The target is the L,D-transpeptidase catalytic domain protein from Leptospira.

Target sequence: MFRNPFIPLILFCVLWVGSLDADTDTTVNVKKSEKILTVIKSGKTILTIPISLGFEPKGAKNEEGDGKTPEGKYTIDYQIPEWAYYKALHISYPNKSQLEEAKKRKVKVGGGILIHGMKKHWNWFGHLHTYLNWTHGCIAVTNEEMDLLFQMVPVGSVIIIEP

Starting minibinder sequence: MEEIIEKLESLIKNPYDYPVAELAKKARETAKELLKEVKDEASREIIKRLKESVGTDDNDYQILMLMLAMLLAIAKIDKADNNNSHQ

In silico complex, binder last:
Amino acid sequence: MFRNPFIPLILFCVLWVGSLDADTDTTVNVKKSEKILTVIKSGKTILTIPISLGFEPKGAKNEEGDGKTPEGKYTIDYQIPEWAYYKALHISYPNKSQLEEAKKRKVKVGGGILIHGMKKHWNWFGHLHTYLNWTHGCIAVTNEEMDLLFQMVPVGSVIIIEP
Amino acid sequence: MEEIIEKLESLIKNPYDYPVAELAKKARETAKELLKEVKDEASREIIKRLKESVGTDDNDYQILMLMLAMLLAIAKIDKADNNNSHQ
């Protein structure tokens, strides 16, 4: 009984498709000093957008109310498809070390750090918001850019927030 | 113009000195004052639309900070343009 000679070819194609599925490794990079967010997929930049930061744009967030945007490596751990600022992606701030440091200082570490859009009646503002740092630590984009991020950035993606 | 700038800087520095509704009123009043000073039509349109947006009662401290910061930016640009036109 002859074995099907195409089985090795089929397995090879499946392995190739599996390797291409691993190309869902999407990274979001935020450069705070430049106020730019980039989306990188399979080593290629596929989106570059201007952003706004917390009203205290220098220095890493380390407590509630400091107005700072976090720095470091995090995960986009869930989506918020509808809320007051249109749509959002949640960033996994704080990490364990940040929480422990805040406990030692006897302060609340904060949380609820998002990439988010604009309120409905403010959408006309467009990219004017990017001349300002106006959030409490979140990263703000336009609603159109938020739609792109929802399409391009899967849950579980790494986000790296640099100074 | 300098009085408007100083008022905006004070509000931005101490936004929690007021309830949200009162800060929104102060932002709207300051926008009206700024419209009396600014002649640039693009800047005037932005100020008018800011006023309209704050009037929808969907305000929080974050969006009011955006409004106050934009009003301040427009005021400073207008002041700088007037100084350059005298040079």

All structures and binding outcomes described here come from prediction, and none has been measured.

## Variant 1: P15→M

The replacement P15→M, in helix 1 of the starting binder, is predicted to boost binding. Neither residue holds a steady contact with the target, so the effect is probably indirect, perhaps through relief of proline's backbone constraint. Elsewhere, binder Y16 settles against target H136 and binder M65 against target F55, while binder D58 trades its packing and salt bridge with target K119 for a backbone hydrogen bond. This variant becomes the baseline, the best design so far.

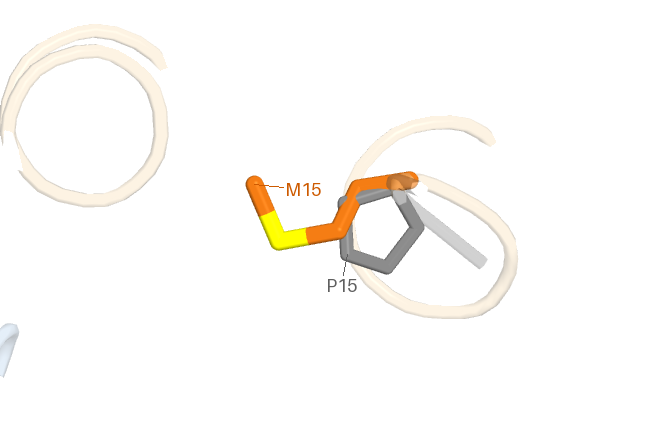
P15→M is shown with the old side chain gray and the new one orange; target residues, blue in close-ups, are too distant to appear here. Here and below, any dashes link polar atoms that lie close in one sampled model; a bond that most other predictions lack is treated as absent in the text.

## Variant 2: D60→E

In the binder loop before helix 4, D60→E is predicted to diminish binding sharply. The baseline aspartate lies against target Y85, hydrogen bonds to it and forms a salt bridge with target K119. Glutamate keeps the charge but adds a methylene, and the complex can no longer be modelled reliably, suggesting that charge alone is insufficient.

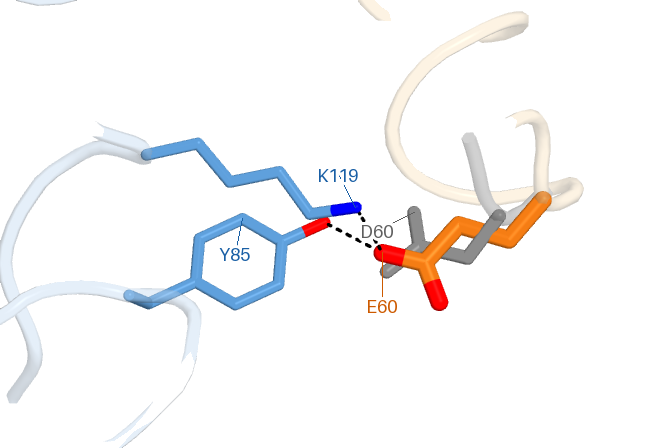
D60→E is shown with target Y85 and K119.

## Variant 3: D60→I

At the same position, D60→I is predicted to diminish binding greatly. Isoleucine's branched hydrocarbon can reproduce neither the hydrogen bond to target Y85 nor the pairing with target K119, which may explain why no dependable binding arrangement emerges.

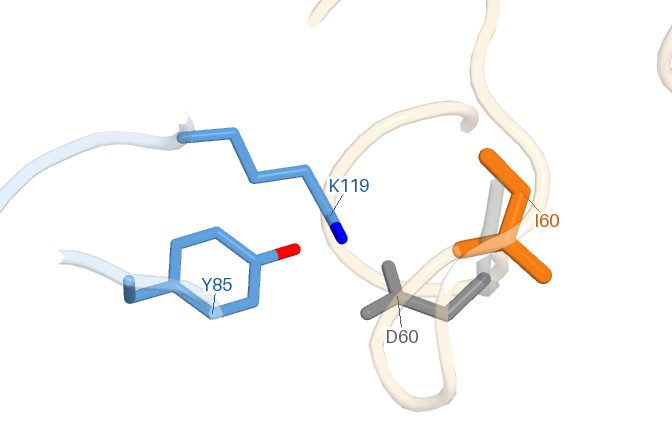
D60→I is laid onto the baseline pose beside target Y85 and K119.

## Variant 4: D60→Y

The aromatic replacement D60→Y is predicted to diminish binding severely. Tyrosine can hydrogen bond, but it is bulky and uncharged, and the binder's placement is again uncertain. Taken together, the replacements here suggest that target Y85 and K119 favor a partner that is both short and acidic. D60 stays.

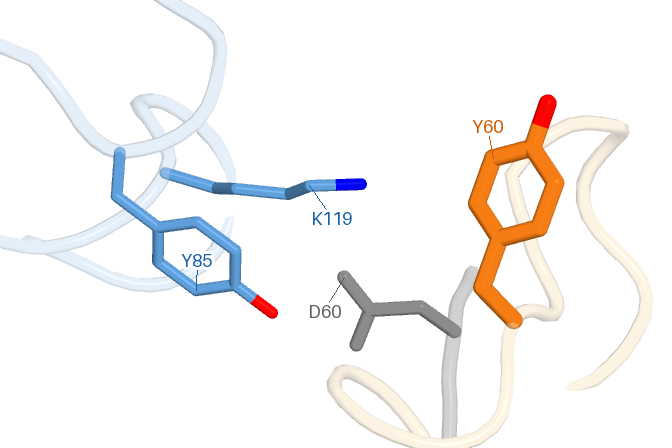
D60→Y appears alongside target Y85 and K119.

## Variant 5: R49→F

In binder helix 3, R49→F is predicted to diminish binding strongly. Arginine rests against target W124, where a long, positively charged chain can complement the electron-rich indole. Phenylalanine lacks that charge and flexibility, although without a trustworthy model of this complex the explanation is tentative.

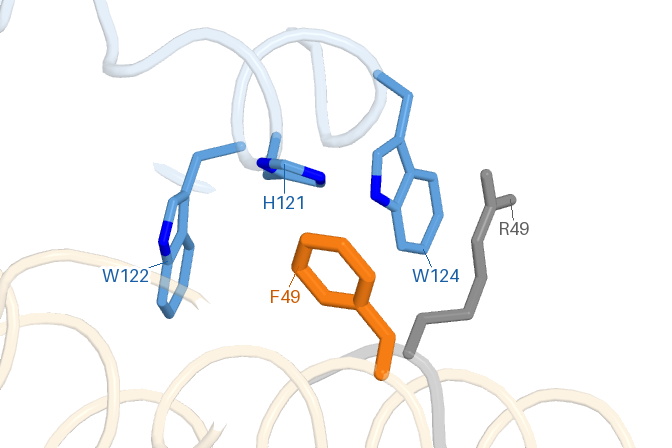
R49→F is shown near target H121, W122 and W124.

## Variant 6: P19→S and M67→A

Together, P19→S in a binder loop and M67→A in helix 4 are predicted to boost binding. Position 19 has no persistent target contact before or after, whereas alanine 67 keeps methionine's contact with target W122. Binder D58 returns from a backbone hydrogen bond to a salt bridge with target K119, and binder L50 loses contact with target F125. A smaller residue may accommodate the tryptophan better, but neither replacement can be credited separately. Both enter the baseline.

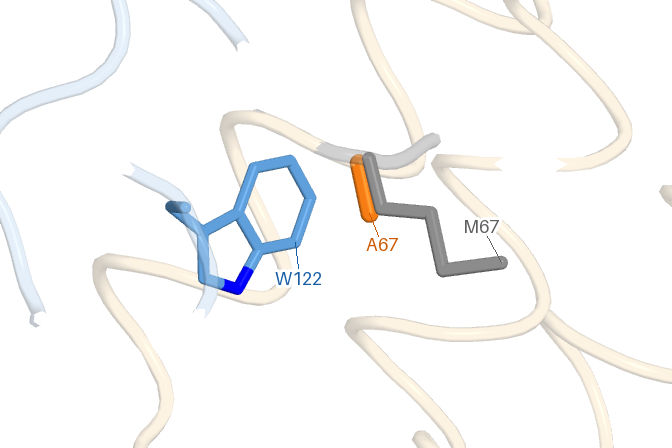
M67→A is shown beside target W122.

## Variant 7: V54→L

With V54→L in helix 3, predicted binding is essentially unchanged. Either aliphatic side chain meets target W122. Binder D58 gains hydrogen bonds to the backbone of target K120 and H121, while binder L66 loses touch with target W122. These shifts bring no evident net advantage, and the baseline keeps valine.

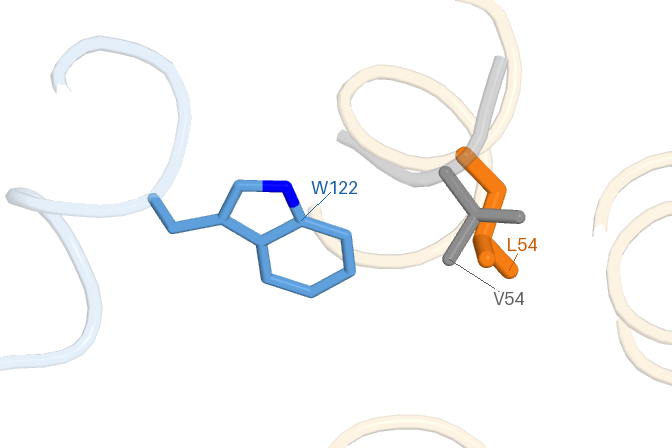
V54→L appears next to target W122.

## Variant 8: I46→Y and Q62→L

Combining I46→Y in helix 3 with Q62→L in helix 4 is predicted to diminish binding greatly. Tyrosine preserves the contact with target L128. Leucine still lies against target Y85, W134 and T135, but cannot make glutamine's hydrogen bonds to target H116 and the H136 backbone. Binder M65 also parts from target F55 and W134, and binder L66 from target M118. Poorer seating of helix 4 is a plausible cause, and either replacement could be responsible.

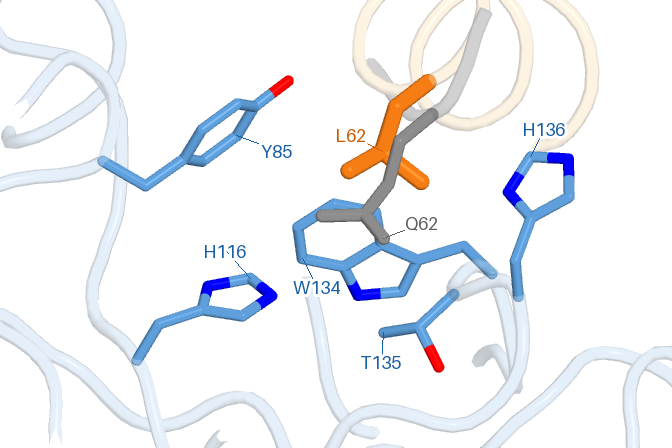
Q62→L is shown among target Y85, H116, W134, T135 and H136.

## Variant 9: R49→L and M70→V

The pairing of R49→L in helix 3 with M70→V in helix 4 is predicted to diminish binding sharply. Leucine still touches target W124, and valine still touches target F125 and L132. Binder I46 gains target W124, but binder V54 and L66 lose target W122 and H129, respectively. The missing charge at 49 or the shorter, β-branched chain at 70 could be at fault; their effects cannot be separated.

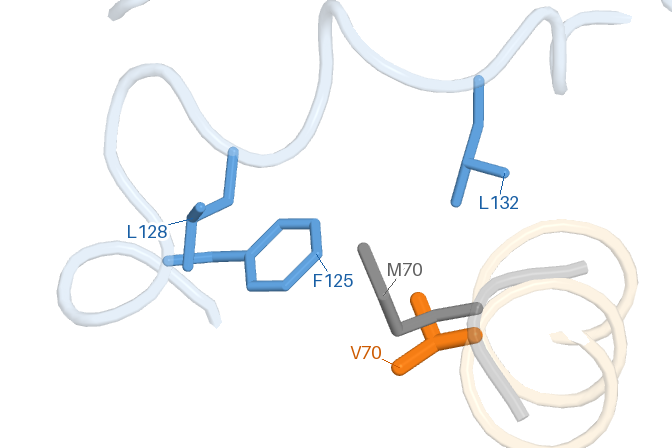
M70→V is shown with target F125, L128 and L132.

## Variant 10: I46→Q and M70→D

Introducing I46→Q in helix 3 alongside M70→D in helix 4 is predicted to diminish binding severely. In the baseline, these positions cover a hydrophobic patch formed by target F125, L128 and L132. The variant yields no reliable complex, consistent with the cost of burying polar or charged groups there, though neither replacement is tested alone.

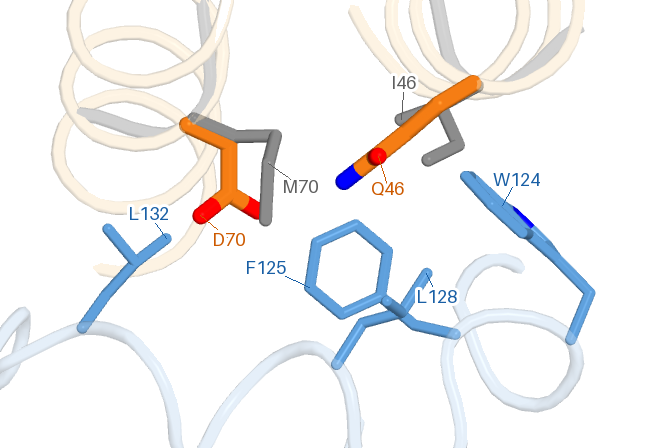
I46→Q and M70→D are laid onto the baseline pose near target W124, F125, L128 and L132.

## Variant 11: Q62→M

In helix 4, Q62→M leaves predicted binding about level. Methionine gives up the hydrogen bonds to target H116 and H136, yet fits against target Y85, W134, T135 and H136, while binder L50 regains target F125. Those bonds therefore seem replaceable by flexible nonpolar packing, and their loss alone is unlikely to explain variant 8. The baseline retains glutamine.

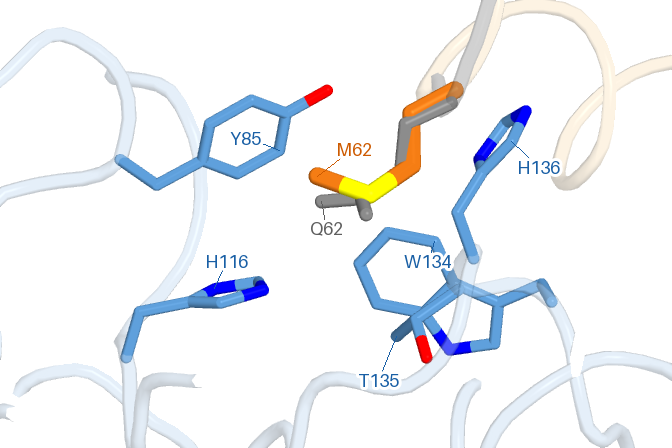
Q62→M appears among target Y85, H116, W134, T135 and H136.

## Variant 12: A67→L

The helix 4 replacement A67→L is predicted to diminish binding strongly. Leucine still meets target W122, but despite some gains elsewhere, binder I46, V54 and L66 lose target L128, W122 and M118, respectively. Added bulk may wedge the surfaces apart, a reading that also fits the result with alanine in variant 6.

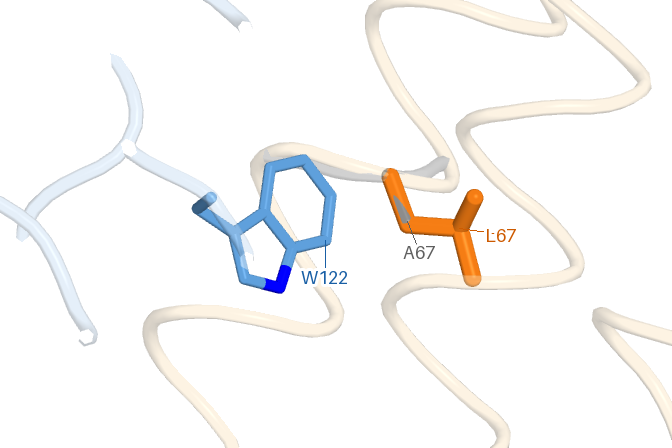
A67→L is shown beside target W122.

## Variant 13: I63→V

Shortening a helix 4 side chain through I63→V is predicted to diminish binding. Valine remains against target Y85, K119 and W122, but the backbone hydrogen bond to Y85 disappears. Neighboring binder Q62 rearranges, losing its bond to target H116, and binder L66 loses target M118. Isoleucine's extra carbon may help position this stretch of helix.

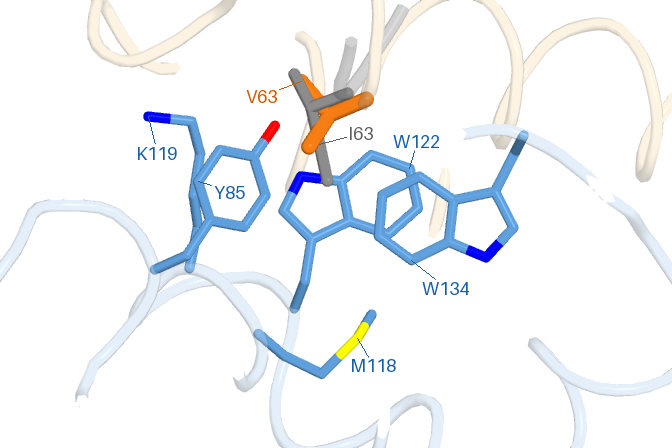
I63→V is shown with target Y85, M118, K119, W122 and W134.

## Variant 14: R49→K

Predicted binding holds steady with R49→K in helix 3. Lysine maintains the contact with target W124, which binder I46 now also reaches. Set against the phenylalanine result, this suggests that a flexible, positively charged chain suits the position. Arginine remains in the baseline.

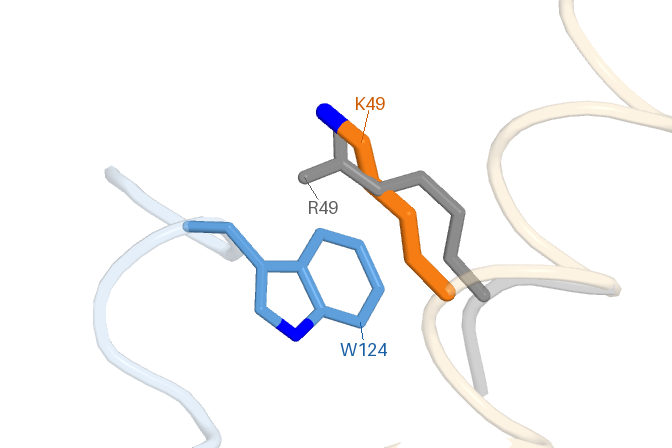
R49→K appears next to target W124.

## Variant 15: D58→Q

In the loop between helices 3 and 4, D58→Q is predicted to diminish binding greatly. The salt bridge with target K119 gives way to a backbone hydrogen bond and a contact with target H121, and binder L66 loses target M118. Since variant 1 fares well with aspartate but no salt bridge, negative charge near the lysine may matter more than a fixed pairing.

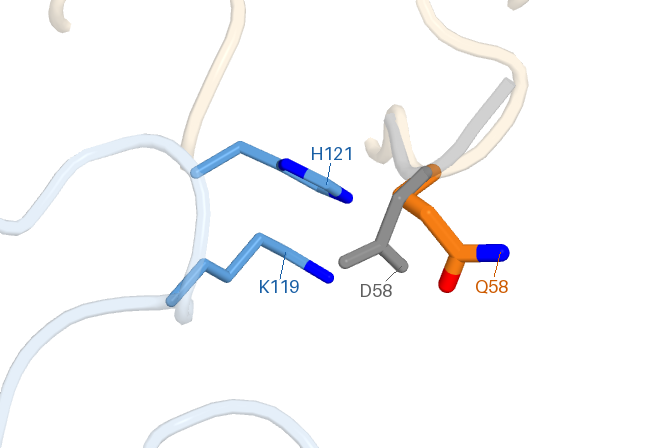
D58→Q is shown with target K119 and H121.

## Variant 16: L50→T

In helix 3, L50→T is predicted to boost binding. Leucine touches target W122 and W124, whereas the smaller, more polar threonine touches only W122. Nothing is gained elsewhere, so the contacts do not explain the result. The replacement is carried forward.

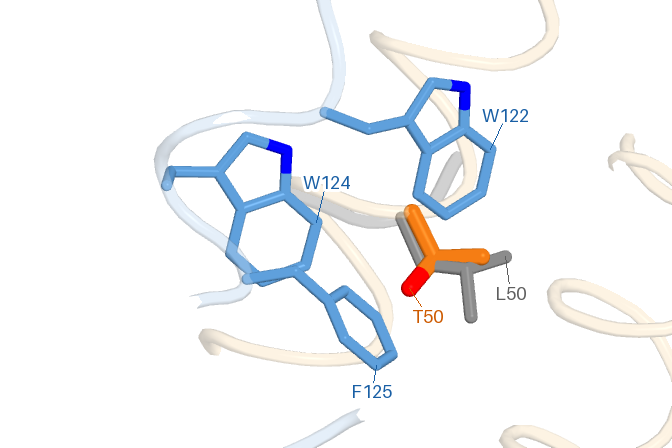
L50→T is shown near target W122, W124 and F125.

## The resulting design and the target's preferences

Variant 16 is the best overall. It carries P15→M, P19→S, L50→T and M67→A, which together are predicted to boost binding greatly over the start, with a confidently modelled interface.

Final sequence: MEEIIEKLESLIKNMYDYSVAELAKKARETAKELLKEVKDEASREIIKRTKESVGTDDNDYQILMLALAMLLAIAKIDKADNNNSHQ

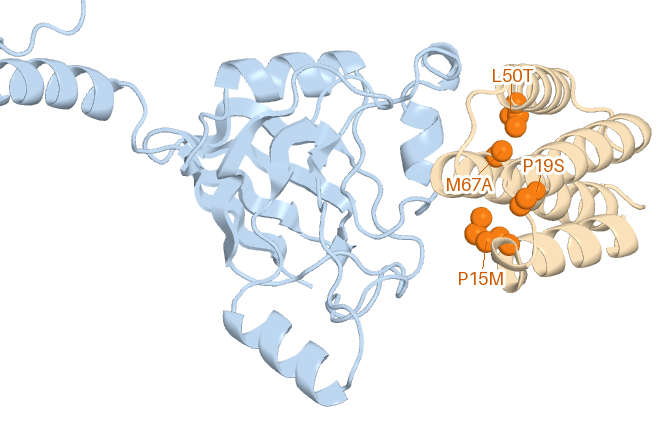
The whole final complex is shown with the target pale blue, the binder pale orange and side chains that differ from the start as orange spheres.

The predictions favor a binder whose helices 3 and 4 cover the aromatic surface around target W122, W124, F125 and W134, joined by an acidic loop. That loop does best with aspartate at both 58 and 60, facing target K119 and, for D60, target Y85. Binder position 49 suits arginine or lysine, 63 prefers isoleucine to valine, 62 accepts glutamine or methionine, and 54 accepts valine or leucine. Beside target W122, the small binder residues T50 and A67 are favored. Binder I46 and M70 appear best kept against the target's hydrophobic patch, although that evidence comes only from paired replacements. Binder Y16, S53, T56, M65, L66 and A69 also line the interface but are untested.

The predictions argue against lengthening D60, neutralizing either loop aspartate, placing phenylalanine at 49, adding bulk at 67 and, more tentatively, presenting polar groups to target F125, L128 and L132.